# Mutating a nanobody against a putative gene transfer agent protein

The target is a putative gene transfer agent protein from Donghicola, or possibly one domain of it.

Target sequence: MSYQRAGALQTALFSHLAADSALSALIGDALYDAVPSGTLPETYVMMGEEEAKDAADPLGQDARHDFTLSIVSTAQGFLMAKTVAAAIGQALEIAPVSLTEGRVVWLRFRKAKAQRNSETRQIDLKYRAYLAAN

Starting nanobody, numbered sequentially along the chain: EVQLQASGGGLVQAGGSLRLSCAASRSNDVFLIMGWYRQAPGKQRELVASILGLGLKGYPDSVKGRFAISRDNAENTVYLQMNSLKPEDTAVYYCNTTDADFERFWGQGTQVTVSS

The predicted pose of the binder on its target:
Amino acid sequence: MSYQRAGALQTALFSHLAADSALSALIGDALYDAVPSGTLPETYVMMGEEEAKDAADPLGQDARHDFTLSIVSTAQGFLMAKTVAAAIGQALEIAPVSLTEGRVVWLRFRKAKAQRNSETRQIDLKYRAYLAAN
Amino acid sequence: EVQLQASGGGLVQAGGSLRLSCAASRSNDVFLIMGWYRQAPGKQRELVASILGLGLKGYPDSVKGRFAISRDNAENTVYLQMNSLKPEDTAVYYCNTTDADFERFWGQGTQVTVSS
């Protein structure tokens, strides 16, 4: 039951982030749930893993969802990736994420991890959302 | 450490306008985002306007079309123009910045009161 809402949250997050004008101005349509074939843009956002756990409510209708959003960039230095991370945070804070069924009661940033690979820089943003049936 | 000074609040009748300003103390910092939040008594603090370092802006639906954020990069100052004010806009307004290390800094609040 709660895992079925995990797909709904990912779809809602994708739609929410894709519709944000500030994020779109930075990365265009470079928001992916799977890395496309061919040449990747200089900076893009990947929707990462999601884990759903039941809240301890009596009917098992509420859940906590942990999810990751990853920014990957070949730009020199971390400033571009950090700017995109800030835009993601703004997009998630400025308007509620709308679910087809149920609602997001709260959505909170947990942590960011920055790492440098040989030709890329990556920032992983970890979030937690509390979903309620109504 | 960034120090933020907000000003421009006050009492205004419904339909009126106010302009808030917030100056950051450090002149050479890179701020990823600057924004305005508000908190009414008994409510959670909410974002009402934000502007990225590149000038890209965001507004929640509750204020879109009525509020306008802008920044002056030379003065490290962010502004909030508030038009068509409603009694539900009554709150303490706070400015906020996020620096390049993702550290958030908050200004002192300024009271905005909108009478019916």

All structures and outcomes here are computed predictions, and none has been checked by experiment.

## 1. Leu56 to Ile

Leu56, in the nanobody's CDR2, rests against the target's helical residues Ala22, Ala25 and Leu26. Mutating it to Ile is computed to be unfavorable, and the starting sequence remains the working design. The variant cannot be placed reliably on the target. Ile is just as hydrophobic but branches nearer the backbone, so shape may matter here.

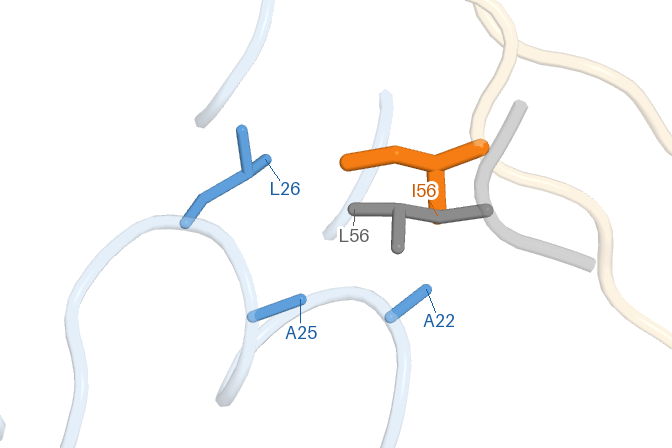
Leu56 to Ile near Ala22, Ala25 and Leu26, with the old side chain in gray, the new one in orange and target residues in blue. Here and below, any dashes link polar atoms that lie close in one sampled model; the text follows the consensus of the predictions, so the two can differ.

## 2. Ile51 to Leu and Phe102 to Trp

Ile51 in CDR2 only grazes the target's Gln90, while Phe102 in CDR3 lies against Lys82 and Ala85. With Leu and Trp in their places, the nanobody is a poorer predicted binder, and neither mutation is kept. Its position on the target becomes uncertain. The larger Trp ring may fit badly, but the two effects cannot be separated.

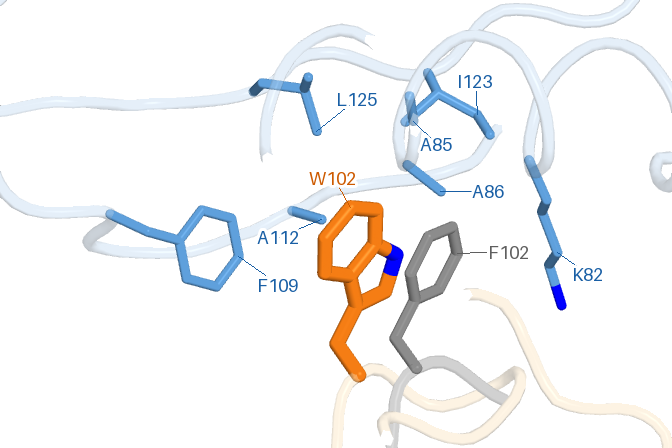
Phe102 to Trp, with target residues including Lys82, Ala85, Ala112 and Ile123.

## 3. Thr98 to Val

Thr98 in CDR3 has no consistent contact with the target. Val, which replaces its hydroxyl with a methyl group, is computed to be unfavorable and is dropped. It makes no regular contact either, and framework Pro60 loses touch with the target's Ile94. The effect is presumably indirect, and the contacts do not explain it.

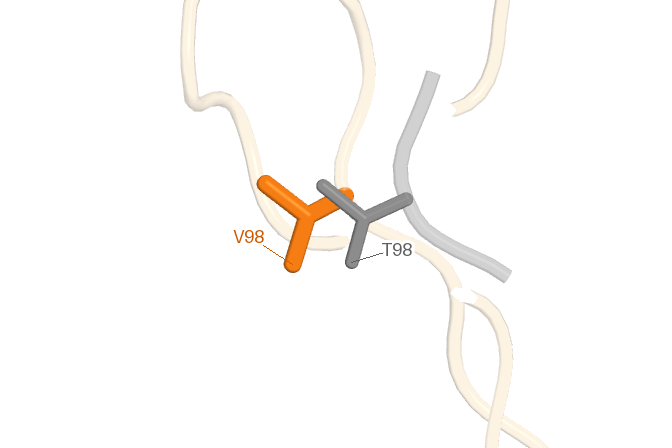
Thr98 to Val, with no target residue near enough to draw.

## 4. Leu52 to Gly

Leu52 in CDR2 covers Ala86, Ala87 and Gln90 on a target helix. The Gly variant is a far poorer predicted binder, so Leu stays. No dependable binding arrangement emerges. Removing the side chain probably uncovers the nonpolar alanine surface and may also loosen the loop.

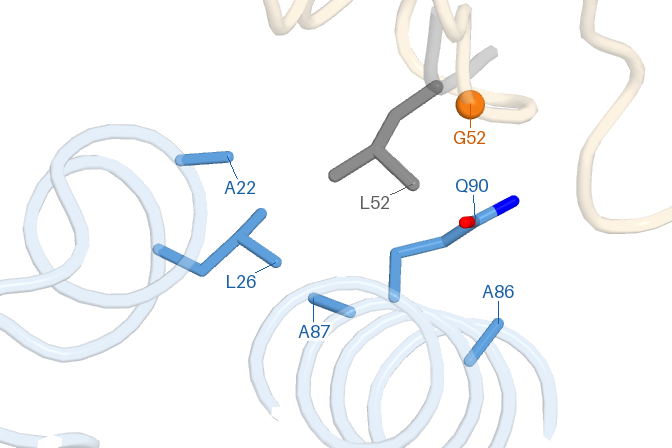
Leu52 to Gly, facing the target's Ala22, Leu26, Ala86, Ala87 and Gln90.

## 5. Lys57 to Leu

Lys57 in CDR2 brushes the target's Ala22 and Gln90. Its mutation to Leu is computed to be favorable and enters the working design. Leu57 makes only glancing contact with Gln90, so new packing does not account for the gain. Removing a charge beside a largely nonpolar patch may help.

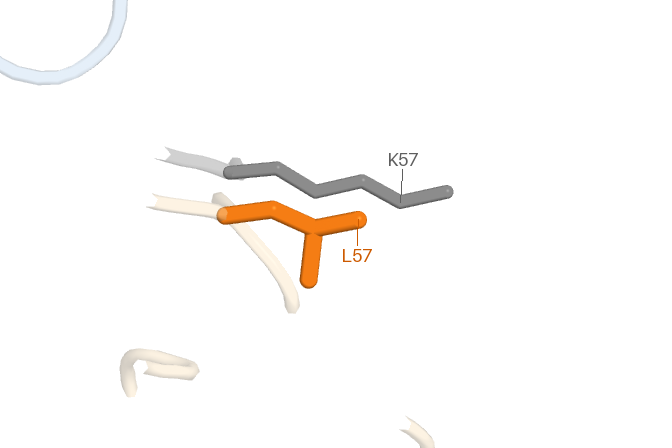
Lys57 to Leu, with no target residue within drawing range.

## 6. Leu56 to Val

Leu56 still lies against the target's Ala22, Ala25 and Leu26. Shortening it to Val gives a much poorer predicted binder, which is discarded. The model finds no trustworthy placement for it. Val shares the early branch of Ile and is smaller, suggesting that both the shape and the reach of Leu are useful.

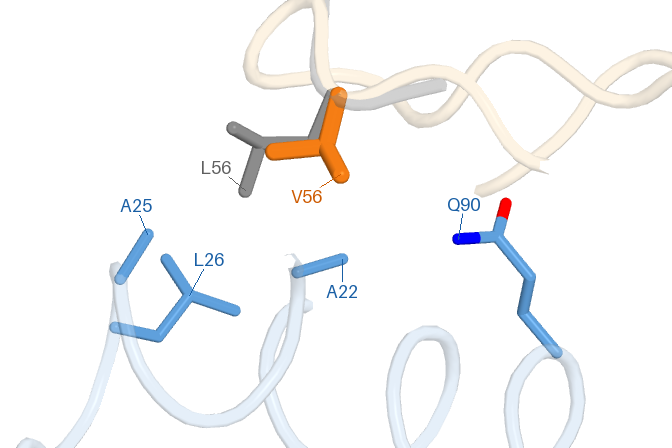
Leu56 to Val, laid onto the earlier design's pose, near the target's Ala22, Ala25, Leu26 and Gln90.

## 7. Leu54 to Asp

Leu54 in CDR2 leans on the target's Thr83. Asp at this position is computed to be strongly unfavorable and is not adopted. The bound arrangement is left unresolved. A carboxylate is costly to withdraw from water, and the surface around Thr83 and Leu26 probably offers little compensation.

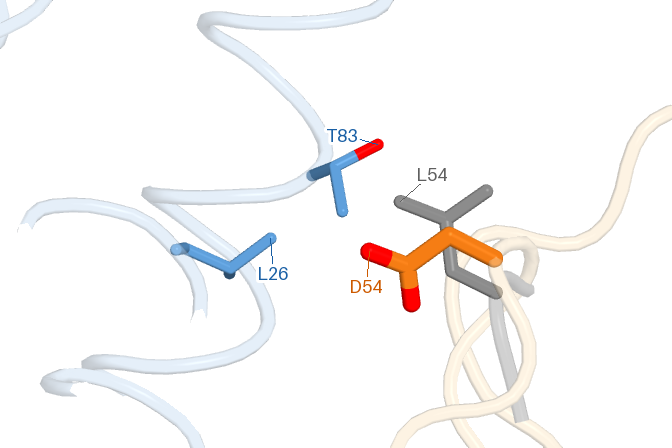
Leu54 to Asp beside the target's Leu26 and Thr83.

## 8. Val30 to Ile and Leu32 to Phe

In CDR1, Val30 skims the target's Leu79 and Leu32 sits against Lys82. Enlarging them to Ile and Phe makes a far poorer predicted binder, and the working design is unchanged. The variant has no well-defined position on the target. Crowding against the helix is plausible, though either mutation could be responsible.

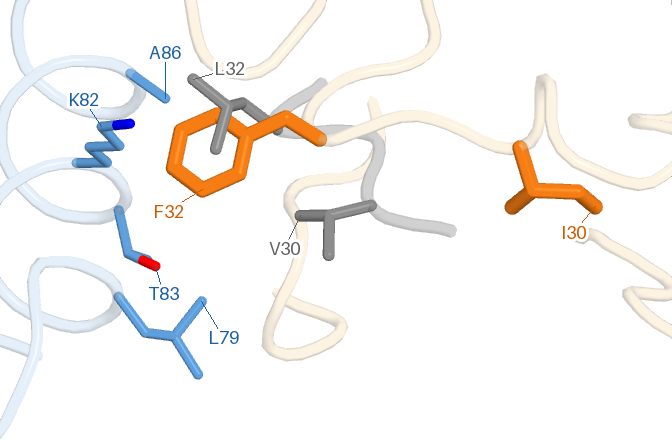
Val30 to Ile and Leu32 to Phe, near the target's Leu79, Lys82, Thr83 and Ala86.

## 9. Leu32 to Glu

Leu32, the CDR1 neighbor of the target's Lys82, now changes alone, to Glu. The mutation is computed to be highly unfavorable, and Leu is retained. No reliable complex is predicted, despite the chance of pairing opposite charges. Lysine has a long hydrocarbon stem, and Leu32 probably serves as a nonpolar partner for it.

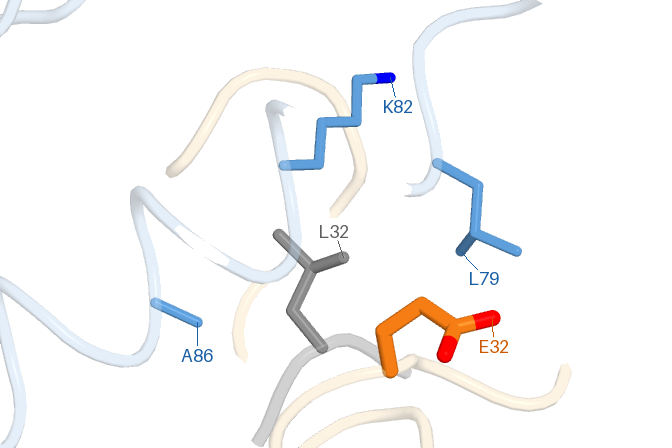
Leu32 to Glu, with the target's Leu79, Lys82 and Ala86.

## 10. Leu57 to Gly and Tyr59 to Ser

Leu57 and Tyr59, in CDR2, make marginal contact with the target's Gln90 and Ile94, respectively. Reducing them to Gly and Ser yields a better predicted binder, which becomes the working design.

Both new residues remain peripheral, but the backbone of Leu56 gains a hydrogen bond to Gln90. Ser50 no longer packs against Gln90, Leu54 eases away from Thr83, and the salt bridge from the nanobody's Arg104 to the target's Glu93 disappears. Smaller residues may let the loop settle differently, although neither mutation can be credited alone.

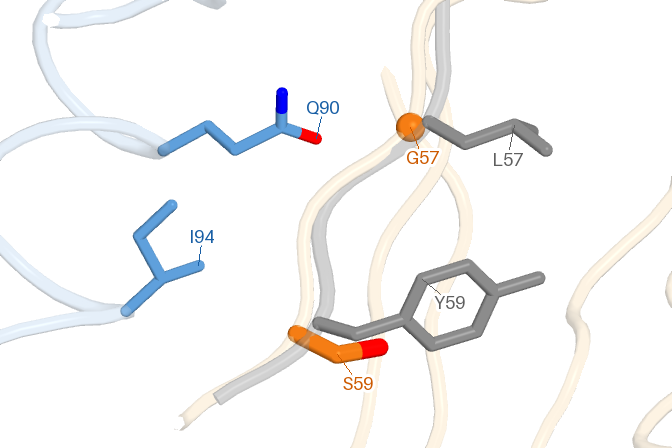
Leu57 to Gly and Tyr59 to Ser, near the target's Gln90 and Ile94.

## 11. Leu52 to Phe

In the working design, Leu52 covers the target's Ala86 and Ala87. Replacing it with Phe is computed to be strongly unfavorable, and the mutation is set aside.

The ring keeps Ala87, leaves Ala86 and reaches Ala22, Leu26 and Thr83, and the nanobody shifts. Its Leu32 now meets Ala86, Leu54 meets Leu79, and framework Leu47 trades Glu93 for Gln90. Leu56 loses both Ala22 and its hydrogen bond to Gln90. The ring seems too bulky for the original fit, and the new contacts do not appear to compensate.

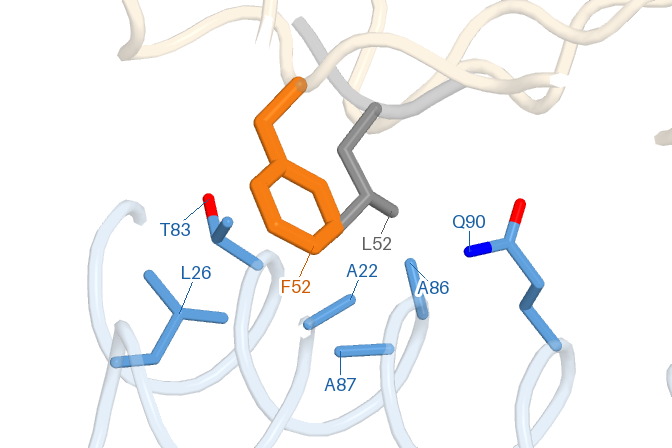
Leu52 to Phe among the target's Ala22, Leu26, Thr83, Ala86, Ala87 and Gln90.

## 12. Leu52 to Pro

The same Leu52, over the target's Ala86 and Ala87, is next changed to Pro. This variant is a much poorer predicted binder and goes no further. How it would sit on the target is unclear. Pro is nonpolar, but it reaches less far and constrains the backbone, either of which could spoil the fit.

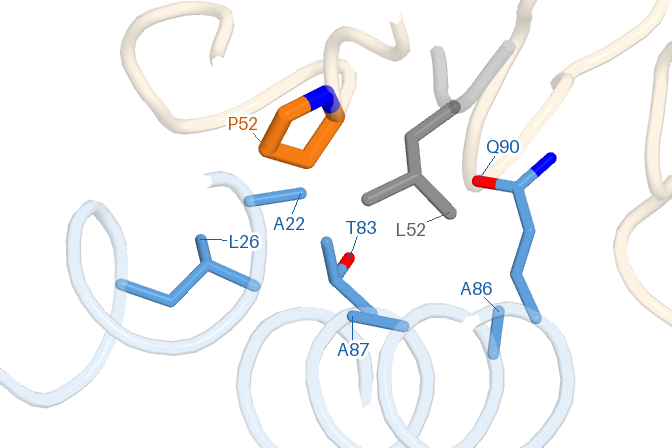
Leu52 to Pro, with target residues including Ala86, Ala87 and Gln90.

## 13. Leu56 to Val with Gly57 and Ser59

Leu56 now combines its contacts with the target's Ala22, Ala25 and Leu26 with a backbone hydrogen bond to Gln90. In this setting, Val is computed to be very unfavorable, so Leu stays. Val56 retains only the Ala22 contact. As in round 6, a short side chain branched near the backbone appears to suit this part of the loop poorly.

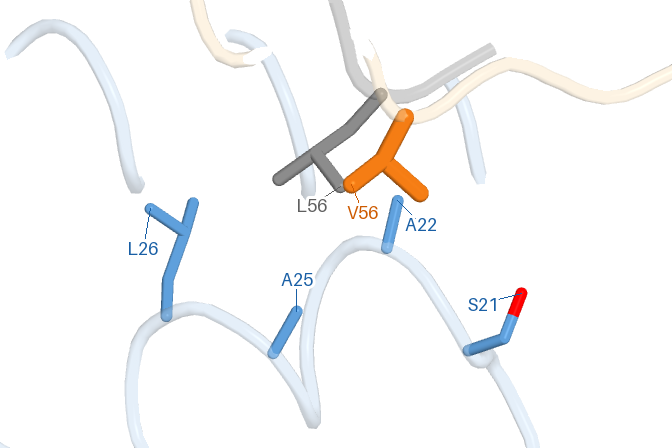
Leu56 to Val beside the target's Ser21, Ala22, Ala25 and Leu26.

## 14. Leu32 to Lys and Gly58 to Ser

Leu32 rests on the target's Lys82, and Gly58 in CDR2 lightly touches Gln90 and Ile94. Changing them to Lys and Ser produces a far poorer predicted binder, and both mutations are rejected. The model cannot position it with confidence. Lys32 may repel Lys82 and give up nonpolar contact, but Ser58 could also disturb its own loop.

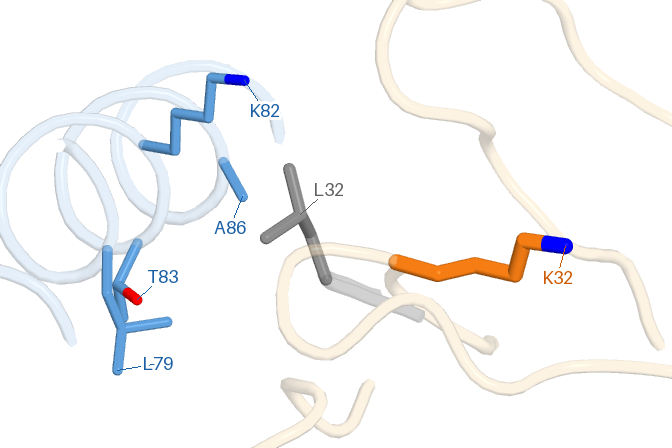
Leu32 to Lys, near the target's Leu79, Lys82, Thr83 and Ala86.

## 15. Leu52 to Tyr

Leu52, still on the target's Ala86 and Ala87, is mutated to Tyr. The change is computed to be strongly unfavorable and is not carried forward. No credible binding arrangement is found. Together with Gly, Pro and Phe, this suggests a site that needs a nonpolar side chain of some reach but has too little room for an aromatic ring.

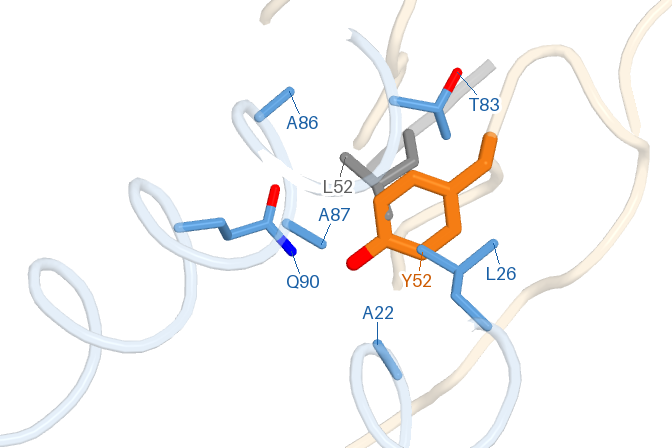
Leu52 to Tyr, with target residues including Leu26, Thr83, Ala86 and Ala87.

## 16. Phe102 to Tyr

Phe102 lies against the target's Lys82 and Ala85, and mutation to Tyr adds a hydroxyl to its ring. The result is a poorer predicted binder, so Phe remains. Tyr102 keeps both contacts and forms a hydrogen bond to the Lys82 backbone, while Leu56 loses its bond to Gln90. The new bond may not repay the cost of burying the hydroxyl or accommodating a longer side chain.

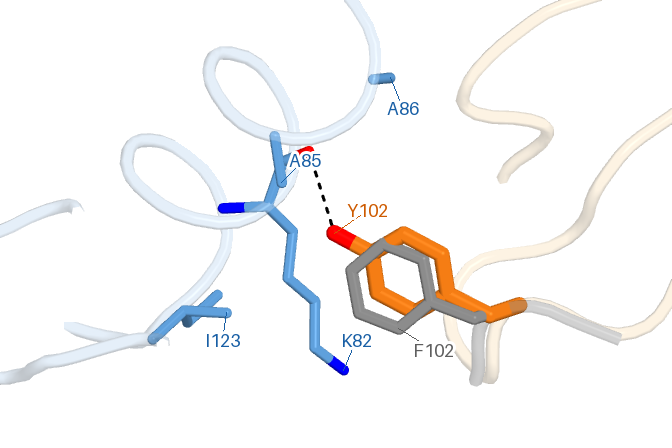
Phe102 to Tyr, with the target's Lys82, Ala85, Ala86 and Ile123.

## 17. Leu52 to Ile and Leu56 to Ile

Leu52 covers the target's Ala86 and Ala87, while Leu56 meets Ala22, Ala25 and Leu26 and hydrogen bonds to Gln90. Converting both to Ile is computed to be highly unfavorable, and the leucines are kept. Ile52 preserves its contacts, but Ile56 holds only Ala22. This echoes the earlier results at position 56, although a cost from Ile52 cannot be excluded.

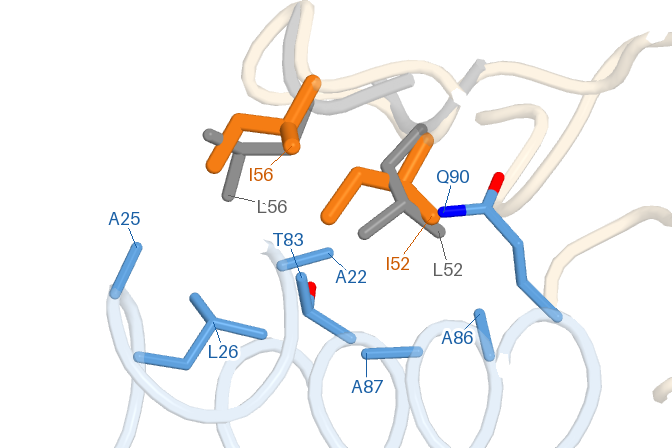
Leu52 to Ile and Leu56 to Ile, with target residues including Ala22, Ala25, Leu26, Ala86 and Ala87.

## 18. Leu54 to Ile

Leu54 by now only brushes the target's Leu26 and Thr83. With Ile in its place, the nanobody is a better predicted binder, and the mutation joins the working design.

Ile54 sits firmly against both residues, probably because its branching fits this spot more closely while keeping the nonpolar character that Asp lacks. Leu56 gives up Ala25, Leu26 and its hydrogen bond to Gln90. Those interactions are therefore dispensable here, and their loss may not fully explain the earlier results at position 56.

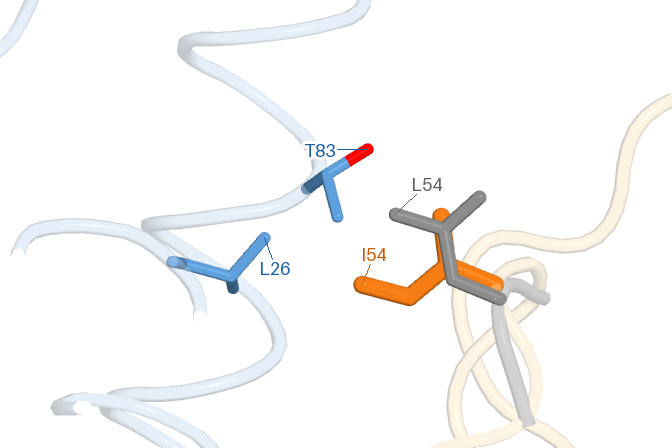
Leu54 to Ile beside the target's Leu26 and Thr83.

## What the predictions favor

The best design overall carries Leu54 to Ile, Lys57 to Gly and Tyr59 to Ser. It is a far better predicted binder than the starting nanobody, and its interface is modelled with confidence.

Final sequence: EVQLQASGGGLVQAGGSLRLSCAASRSNDVFLIMGWYRQAPGKQRELVASILGIGLGGSPDSVKGRFAISRDNAENTVYLQMNSLKPEDTAVYYCNTTDADFERFWGQGTQVTVSS

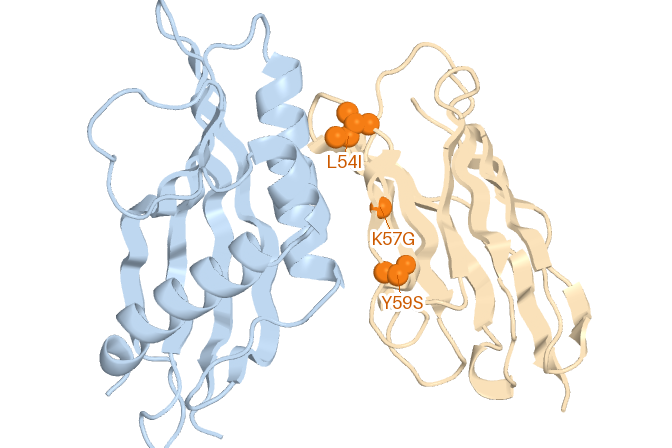
The whole final complex, with the target in pale blue, the nanobody in pale orange and side chains that differ from the start as orange spheres.

The predictions favor medium-sized aliphatic side chains against the target's helices: Leu52 over Ala86 and Ala87, Ile54 against Leu26 and Thr83, Leu56 on Ala22, and Leu32 along Lys82. Phe is the preferred ring at position 102, where it meets Lys82, Ala85 and the strand residue Ala112. At the edge of the interface, the small Gly57 and Ser59 are favored as a pair.

Other contacts persist without having been varied. The nanobody's Tyr37 hydrogen bonds to Glu93, Ser50 to Gln90 and the Ala100 backbone to Lys82, while Ile33 rests on Gln90 and Leu47 on Glu93 and Ile94.

The predictions argue against acidic residues at positions 32 and 54, against Gly, Pro, Phe or Tyr at 52, and against Val or Ile at 56. They also disfavor Val at 98 and Tyr at 102. Lys or Phe at 32, Ile at 52 and Trp at 102 are suspect, but appear only alongside other mutations. Overall, close nonpolar fit seems to count for more on this target than added bulk, charge or an extra hydrogen bond.